Mutating an antibody Fv against 6-O-methylguanine-DNA methyltransferase

Our target is 6-O-methylguanine-DNA methyltransferase from Debaryomycetaceae: MKITDESKVFYHSVYALIGKIPYGKVTSYGHIAYLLNRPQNSRLVGSSLKHLKFIAESLNREANPEDIIEPESVPWWRVISSAGKISPRGNSDNESRQARFLREEGVEVSNAYRIDLEKYGWFPDEVDF

Our starting Fv, with its heavy and light chains each numbered sequentially: VH: EVQLVQSGAEVKKPGSSVKVSCKASGYSSDIYKLSWVRQAPGQGLEWMGEIIPMFGLAYYAQKFQGRVTITADESTSTAYMELSSLRSEDTAVYYCAREGGLMDTGLAYWGQGTLVTVSS VL: NFMLTQPHSVSESPGKTVTISCTRSSGSIERSYVQWYQQRPGSAPTTVIYRNNERPSGVPDRFSGSIDSSSNSASLTISGLKTEDEADYYCQSYDIIDEVEVFGGGTKLTVL

A model of the two together, with the target as the first chain:
């Protein structure tokens, strides 16, 4: 995988921003992309989370110690669709894991994997880095 | 720098399928979105869907759900759009287009277009 | 998803200035960047403005873009019109809710 400097910045920014989502709150892939000034890249945000472990391992091979991405520390489960639904991640096991992680944080997740964005949504206009 | 070269024009009968290819050269980015956009004669641009070739993830406009399939072959730097159950209304020029890079917005690179004519 | 509405056609004389509007039907125009494409007959579109107001290399500075939050619209302004500017112009933006690209209906610019 050939990673450009621009792509490295993008991935690091996605994971750092996701780390700012408050415990017990959720946001959308589109809103993360919006906050990064890349609103057209919401699906790339989703792909970055779907492949978090692979991307982190690739980035970490050449990273300084302070730039190491620990996949387990990235709260990927706090990112859902703009419709308030847990998005498919390739199989139903990943969907049930995301629902479990959110429920452990006190987020109500229906049997249809829906979440009330009025109650649990986090949609700031900007985030200080 | 990035050039997108599409397959040649096609004439198709109603009810058949068409598969248009889009080969990229001069590639310099590791991750990008590639879109398919069509334009019927005398009409505007219509977004059909997109793919992120690195991950093989395709997404479709609701109008084309069930009739369009977008794929990519990373080893040949080629994307494909297949439209099935063709009707005369599908007569159009089909473009592939992609963004320039992660810092750029919009579709910076466009293929030359592929005319697909659906007639009996 | 939202719609982007453009005038069907505009015309103006060489040397003059034209403005093409692009009005977003729902949600704020500020939620996503607006691009403008020029399409000459028989050719693929090319970008003349991206990120609301930025020009790609090679696009003359007489092309400019702006957004107006109060009217929820974007504008493409072409000053010092030349006959080579005669083309169709499309605005485009991204719907962050439905995650789709949205094109305006297009505007035919005639330079008389």
């Amino acid at each position: 995988m050939k990673i450009t400097d621009e792509s490295k910045v993008f991935y690091h920014s996605v994971y750092a921003l996701i780390g700012k989502i408050p415990y017990g709150k959720v946001t959308s892939y589109g809103h993360i992309a919006y906050l990064l000034n890349r609103p057209q890249n919401s699906r790339l945000v989703g792909s970055s989370l779907k492949h978090l472990k692979f991307i982190a391992e690739s980035l970490n091979r050449e990273a300084n110690p302070e730039d190491i991405i620990e996949p387990e520390s990235v709260p990927w489960w706090r990112v859902i669709s703009s419709a308030g639904k847990i998005s498919p991640r390739g199989n139903s096991d990943n969907e049930s894991r995301q629902a479990r992680f959110l429920r452990e944080e006190g987020v109500e997740v229906s049997n249809a994997y829906r979440i009330d964005l009025e109650k649990y949504g986090w949609f700031p206009d900007e985030v200080d880095f | 720098e990035v050039q997108l070269v599409q397959s040649g024009a096609e004439v198709k009968k109603p009810g058949s399928s068409v598969k248009v290819s889009c080969k990229a050269s001069g590639y310099s980015s590791d991750i990008y979105k590639l879109s398919w956009v069509r334009q019927a004669p005398g009409q505007g641009l219509e977004w059909m869907g997109e793919i992120i070739p690195m991950f093989g993830l395709a997404y479709y406009a609701q109008k084309f759900q069930g009739r369009v399939t977008i794929t990519a072959d990373e080893s040949t730097s080629t994307a494909y759009m297949e439209l099935s159950s063709l009707r005369s209304e599908d007569t159009a020029v089909y473009y592939c287009a992609r963004e320039g890079g992660l810092m750029d917005t919009g579709l910076a690179y466009w293929g030359q277009g592929t005319l697909v004519t659906v007639s009996s | 998803n939202f719609m982007l509405t453009q005038p069907h056609s505009v015309s103006e004389s060489p040397g003059k200035t034209v403005t093409i509007s692009c009005t977003r039907s729902s949600g704020s125009i500020e939620r996503s960047y607006v691009q403008w494409y020029q399409q000459r007959p028989g050719s693929a579109p090319t970008t003349v403005i991206y990120r609301n107001n930025e020009r790609p290399s090679g696009v003359p500075d007489r092309f400019s873009g702006s957004i107006d939050s109060s009217s929820n619209s974007a504008s493409l302004t072409i000053s010092g019109l030349k006959t080579e500017d005669e083309a169709d112009y499309y605005c485009q933006s991204y719907d962050i809710i439905d995650e789709v690209e949205v094109f305006g209906g297009g505007t035919k610019l005639t330079v008389l």

Every structure and binding effect described here is a computed prediction, not a measurement.

Round 1. We begin with heavy Y59W + light Y94E. Heavy Y59 rests against target R43, while light Y94 lies on target P39 and Q40 and hydrogen-bonds to S42. The pair is predicted to be strongly deleterious, and no reliable binding pose emerges. Losing the light-chain ring or crowding R43 could be responsible. We keep the starting design.

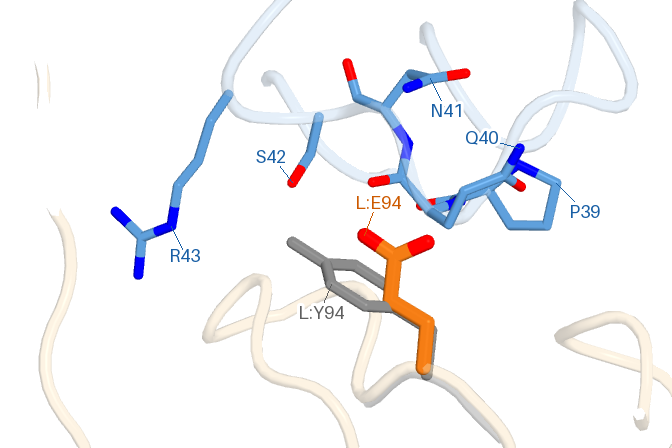
Light Y94E, laid onto the earlier pose, with the old side chain gray, the new one orange and target P39 through R43 blue. Only one of the repeated predictions is pictured each time, with dashes for its possible hydrogen bonds; some don't hold up in repeat predictions, and the text doesn't count them.

Round 2. Next comes heavy T105F + light E99D. The threonine touches target Q40. The glutamate hydrogen-bonds to target S42 and holds R43 with a salt bridge and a backbone hydrogen bond. The predicted effect is severely deleterious, leaving no dependable complex. Aspartate keeps the charge but may lack the reach, or phenylalanine may be too bulky.

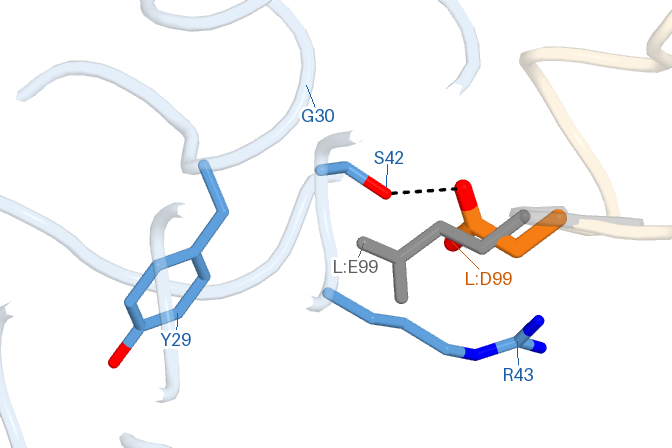
Light E99D beside target Y29, G30, S42 and R43.

Round 3. Light E99W changes only that same partner of target S42 and R43. On its own it is predicted to be strongly deleterious, and the Fv cannot be placed with confidence. A large, uncharged ring probably fits poorly where a carboxylate pairs with arginine.

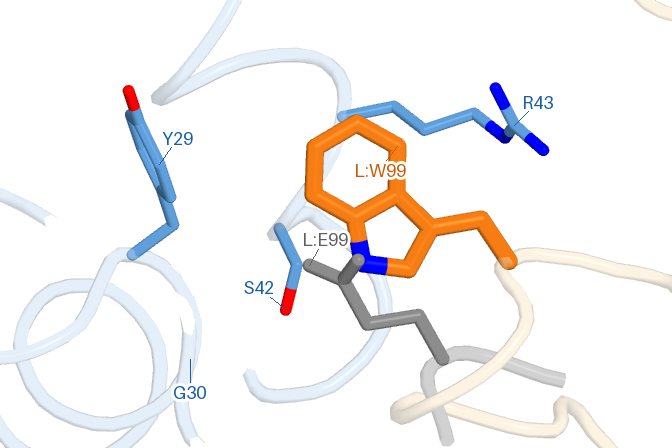
Light E99W among target Y29, G30, S42 and R43.

Round 4. Now consider heavy E50R + heavy Y59L. Both original residues meet target R43, the glutamate through a salt bridge and the tyrosine through packing. The prediction is strongly deleterious, with no trustworthy pose. Repulsion between two arginines is a natural explanation, although the missing ring may matter too.

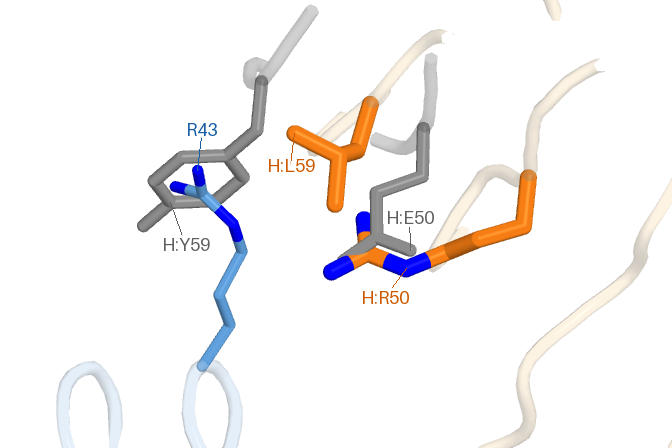
Heavy E50R + heavy Y59L around target R43.

Round 5. Heavy E50R + light Y94E replaces the heavy chain's salt bridge to target R43 and the light-chain ring on target P39 and Q40. This combination is also predicted to be severely deleterious, and its binding mode is unresolved. Neither mutation is tested alone, so we cannot divide the cost between them.

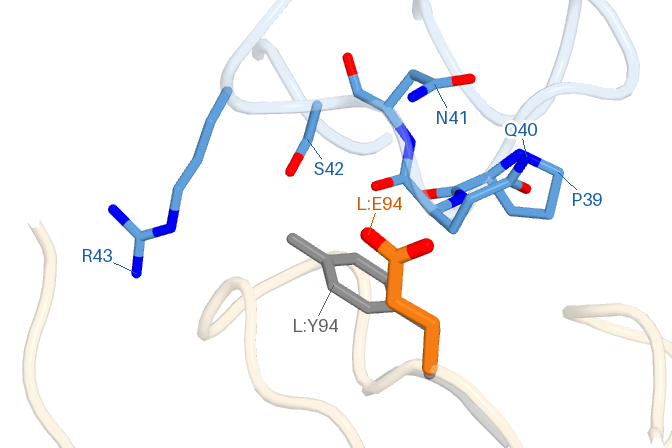
Light Y94E, laid onto the earlier pose, with target P39 through R43.

Round 6. Light S32D alters a small residue sitting against target P39. It is predicted to be deleterious, though less so than the preceding mutations. Without a reliable pose, we can only suggest that a charge is hard to accommodate against proline's nonpolar ring.

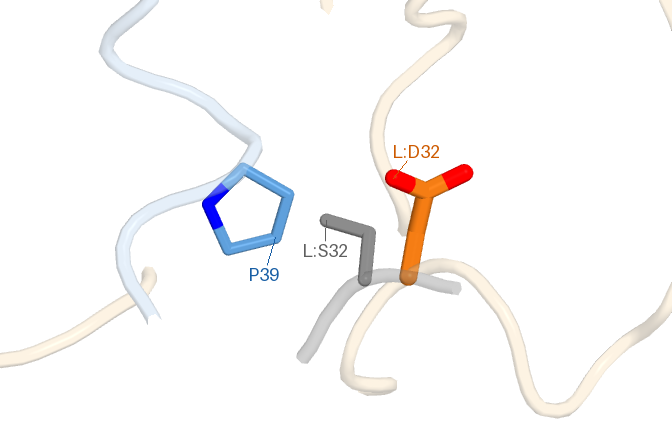
Light S32D next to target P39.

Round 7. In heavy T105I + light Y94T, both original residues touch target Q40, and the tyrosine also reaches P39 and S42. The predicted outcome is deleterious. Both replacements still meet Q40, but light T94 loses the other contacts, and backbone hydrogen bonds from heavy D104 to target Q40 and light I97 to target S82 disappear. Threonine may be too small to stand in for the ring, though the isoleucine could contribute.

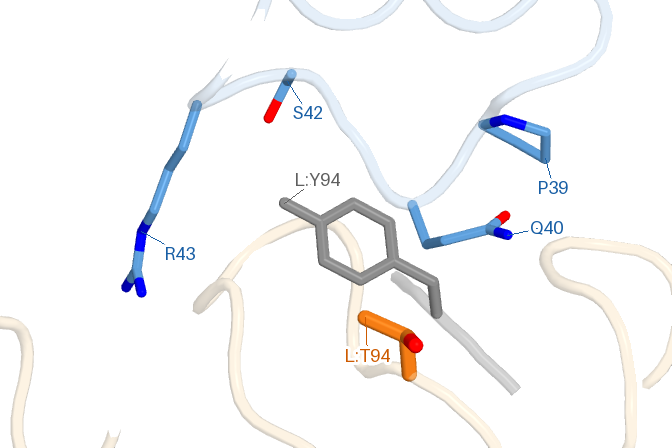
Light Y94T with target P39, Q40, S42 and R43.

Round 8. We turn to heavy K33G + heavy Y59S. The lysine hydrogen-bonds to the backbone of target Q40, and the tyrosine flanks target R43. Together the mutations are predicted to be strongly deleterious, and no convincing pose remains. Such small residues presumably cannot reach either partner. The start is still the best design so far.

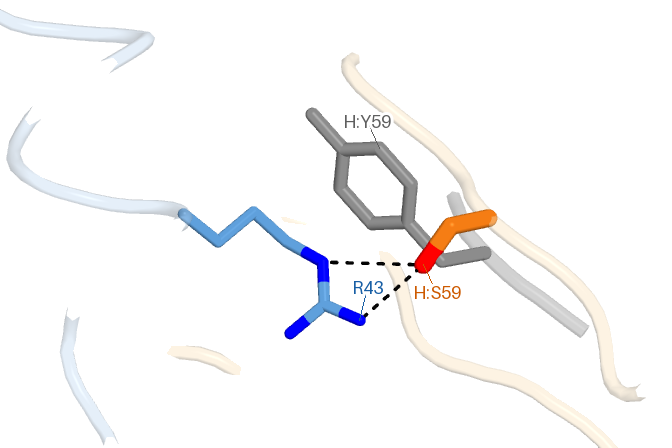
Heavy Y59S beside target R43.

Round 9. Light I96D puts an acid in place of a hydrophobic side chain that leans on target P39. This mutation is predicted to be beneficial. The aspartate only grazes target G30, P39 and S82, but elsewhere heavy L57 now meets target S47, and light R31 hydrogen-bonds to target H31. Its own contacts do not explain the gain, which may reflect a small adjustment of the interface. We carry light I96D forward.

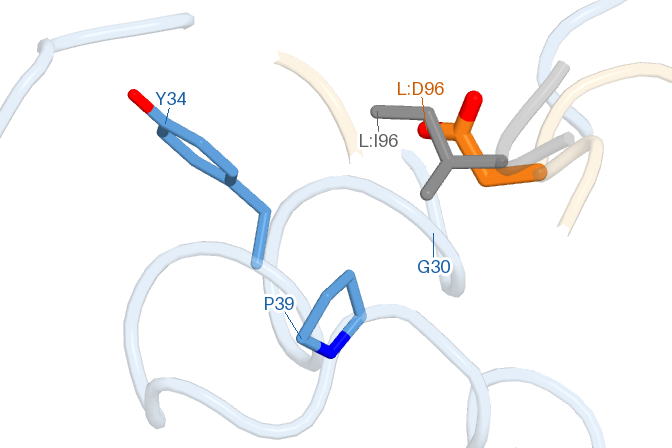
Light I96D near target G30, Y34 and P39.

Round 10. On that background, light Y94W enlarges the ring that covers target P39 and Q40 and hydrogen-bonds to S42. The change is predicted to be neutral. Tryptophan keeps the packing and bonds to the P39 backbone instead, while heavy L57, light S32 and light I97 lose contacts with target S47, P39 and S82, respectively. Either aromatic seems to serve here, and the best design so far keeps its tyrosine.

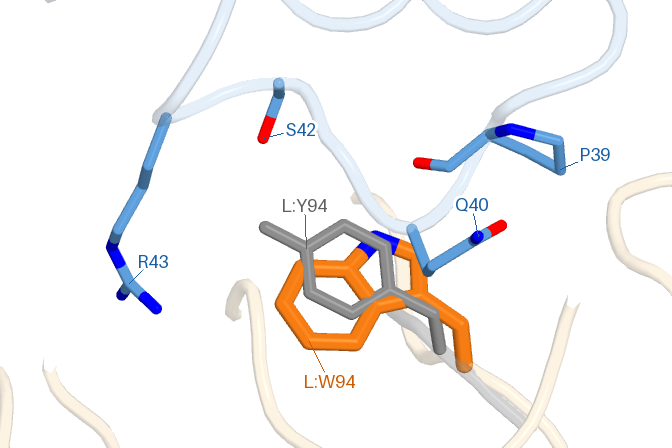
Light Y94W with target P39, Q40, S42 and R43.

Round 11. Light S32K + light Y33K changes two neighbours that both lie against target P39. The result is predicted to be strongly deleterious, with no credible pose to inspect. The lysines may sacrifice packing on the proline, and their charge may be unwelcome near target R38.

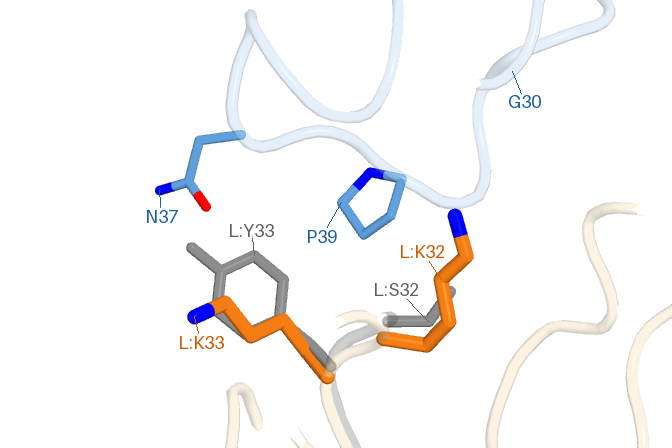
Light S32K + light Y33K near target G30, N37 and P39.

Round 12. Heavy L57D + light Y94W pairs the same ring swap over target P39 and Q40 with a mutation of the leucine touching target S47. Against the best design so far, this is predicted to be beneficial. Heavy D57 hydrogen-bonds to target S47 and H51 and forms a salt bridge with K50. Light W94 bonds to the target P39 backbone and contacts P39, Q40 and R43. Since tryptophan alone is predicted to be neutral, the gain probably comes from aspartate matching this polar, basic patch, perhaps with help from the ring. Both mutations stay.

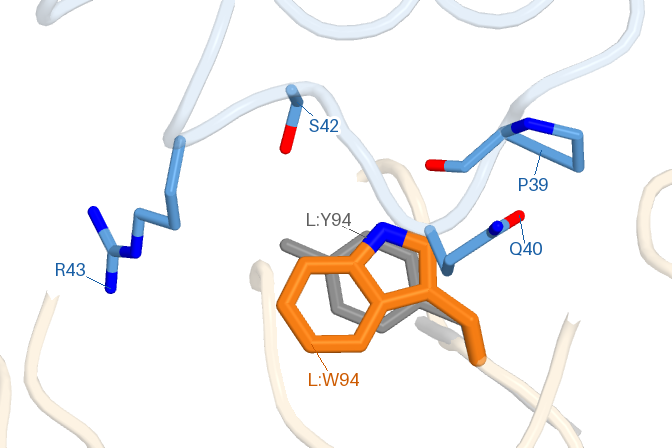
Light Y94W alongside target P39, Q40, S42 and R43.

Round 13. Next is heavy D30Q + heavy E99D. Heavy D30 touches target K2 and I3 and hydrogen-bonds to T4 and S7. Heavy E99, distinct from the light E99 we met earlier, only brushes target Q40 and N41. The predicted effect is beneficial. Heavy Q30 retains bonds to target S7 and the T4 backbone and adds one to the K2 backbone, while heavy D99 remains marginal. Nearby packing shifts, with heavy I31 trading target L44 for F10. Glutamine's length and its ability to donate hydrogen bonds may help, but neither mutation is isolated. We keep both.

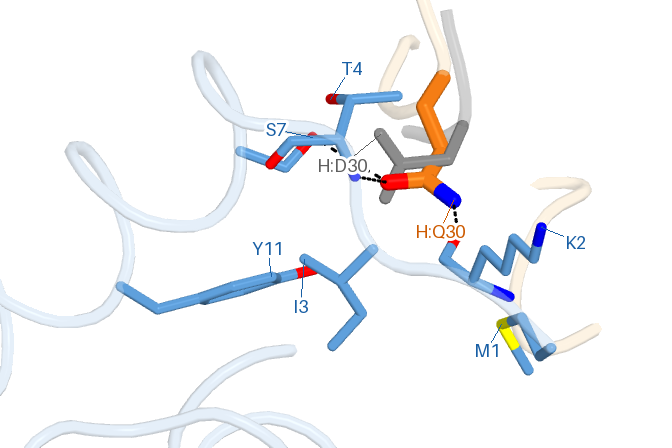
Heavy D30Q with target M1 through T4, S7 and Y11.

Round 14. Heavy K33D reverses the charge of the lysine that bonds to the target Q40 backbone and now also lies along R43. The reversal is predicted to be strongly deleterious. The Fv adopts a different pose, in which the aspartate hydrogen-bonds to target S47. Together with round 8, this suggests that lysine's long reach to the backbone helps set the binding orientation.

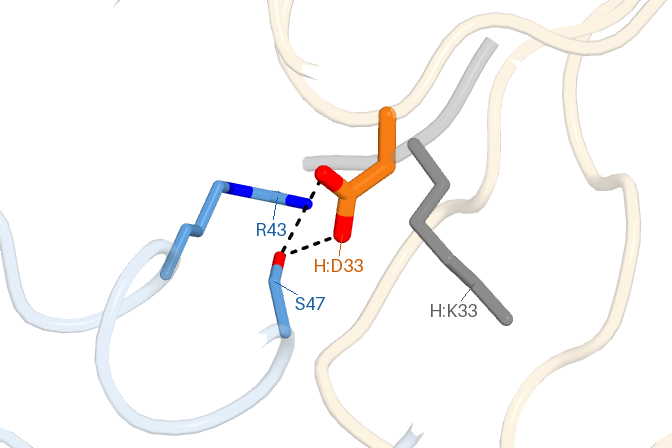
Heavy K33D with target R43 and S47, the old binder laid onto the new pose.

Round 15. Heavy Y32Q replaces a tyrosine that makes only glancing contact with target L44. It is predicted to be deleterious. The glutamine finds no lasting partner, and its neighbours heavy Q30 and K33 lose their packing against target I3 and R43, although hydrogen bonds to target S47 and S42 appear elsewhere. The ring may work indirectly by supporting its loop, and it stays.

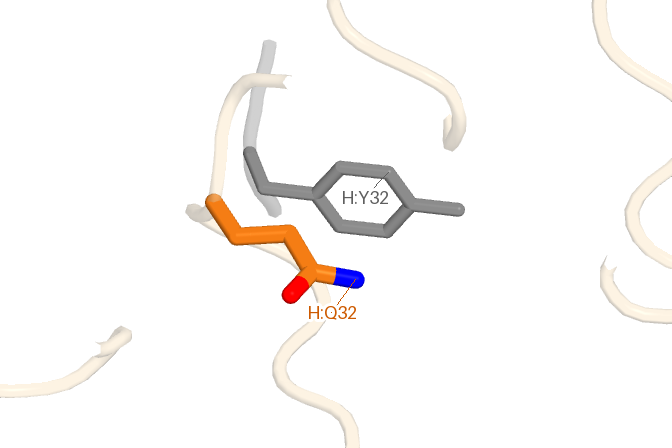
Heavy Y32Q, with no target residue close enough to be drawn.

The best design overall comes from round 13 and carries heavy D30Q + heavy L57D + heavy E99D + light Y94W + light I96D. Relative to the start, this set is predicted to be strongly beneficial, and the interface is modelled with confidence.

Here is its sequence: VH: EVQLVQSGAEVKKPGSSVKVSCKASGYSSQIYKLSWVRQAPGQGLEWMGEIIPMFGDAYYAQKFQGRVTITADESTSTAYMELSSLRSEDTAVYYCARDGGLMDTGLAYWGQGTLVTVSS VL: NFMLTQPHSVSESPGKTVTISCTRSSGSIERSYVQWYQQRPGSAPTTVIYRNNERPSGVPDRFSGSIDSSSNSASLTISGLKTEDEADYYCQSWDDIDEVEVFGGGTKLTVL

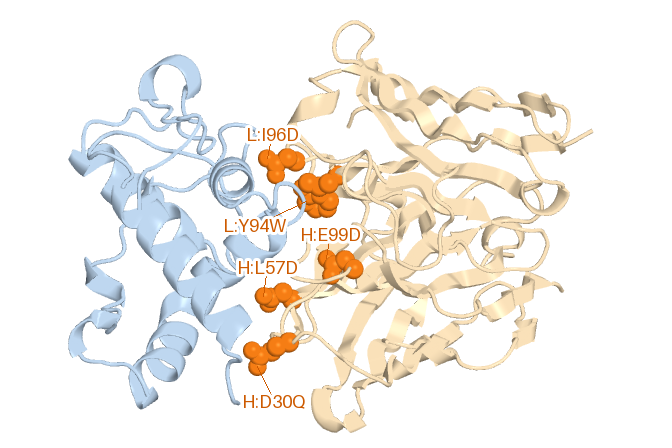
The whole final complex, with the target pale blue, the binder pale orange and the side chains that differ from the start as orange spheres.

So what does this target want? The predictions favor a binder centred on target R38 through R43. Target R43 takes glutamates at heavy 50 and light 99, flanked by tyrosine at heavy 59 and tyrosine or tryptophan at light 94. Lysine at heavy 33 reaches the target Q40 backbone, light Y33 covers target P39, and heavy L102 and D104 engage target R38.

Around that centre, they favor aspartate at heavy 57, facing target K50 and H51, and at light 96, which in the final model hydrogen-bonds to target S42 and S82. Glutamine at heavy 30 appears to suit the target's N-terminal backbone, while hydrophobic heavy I31, I52 and F55 rest on its helices.

The predictions argue against an acid at heavy 33 or light 32, tryptophan at light 99, and trading the heavy 32 ring for glutamine. Less certainly, because these mutations come in pairs, they also disfavor arginine at heavy 50, lysines at light 32 and 33, a shorter acid at light 99, and giving up the rings at heavy 59 or light 94.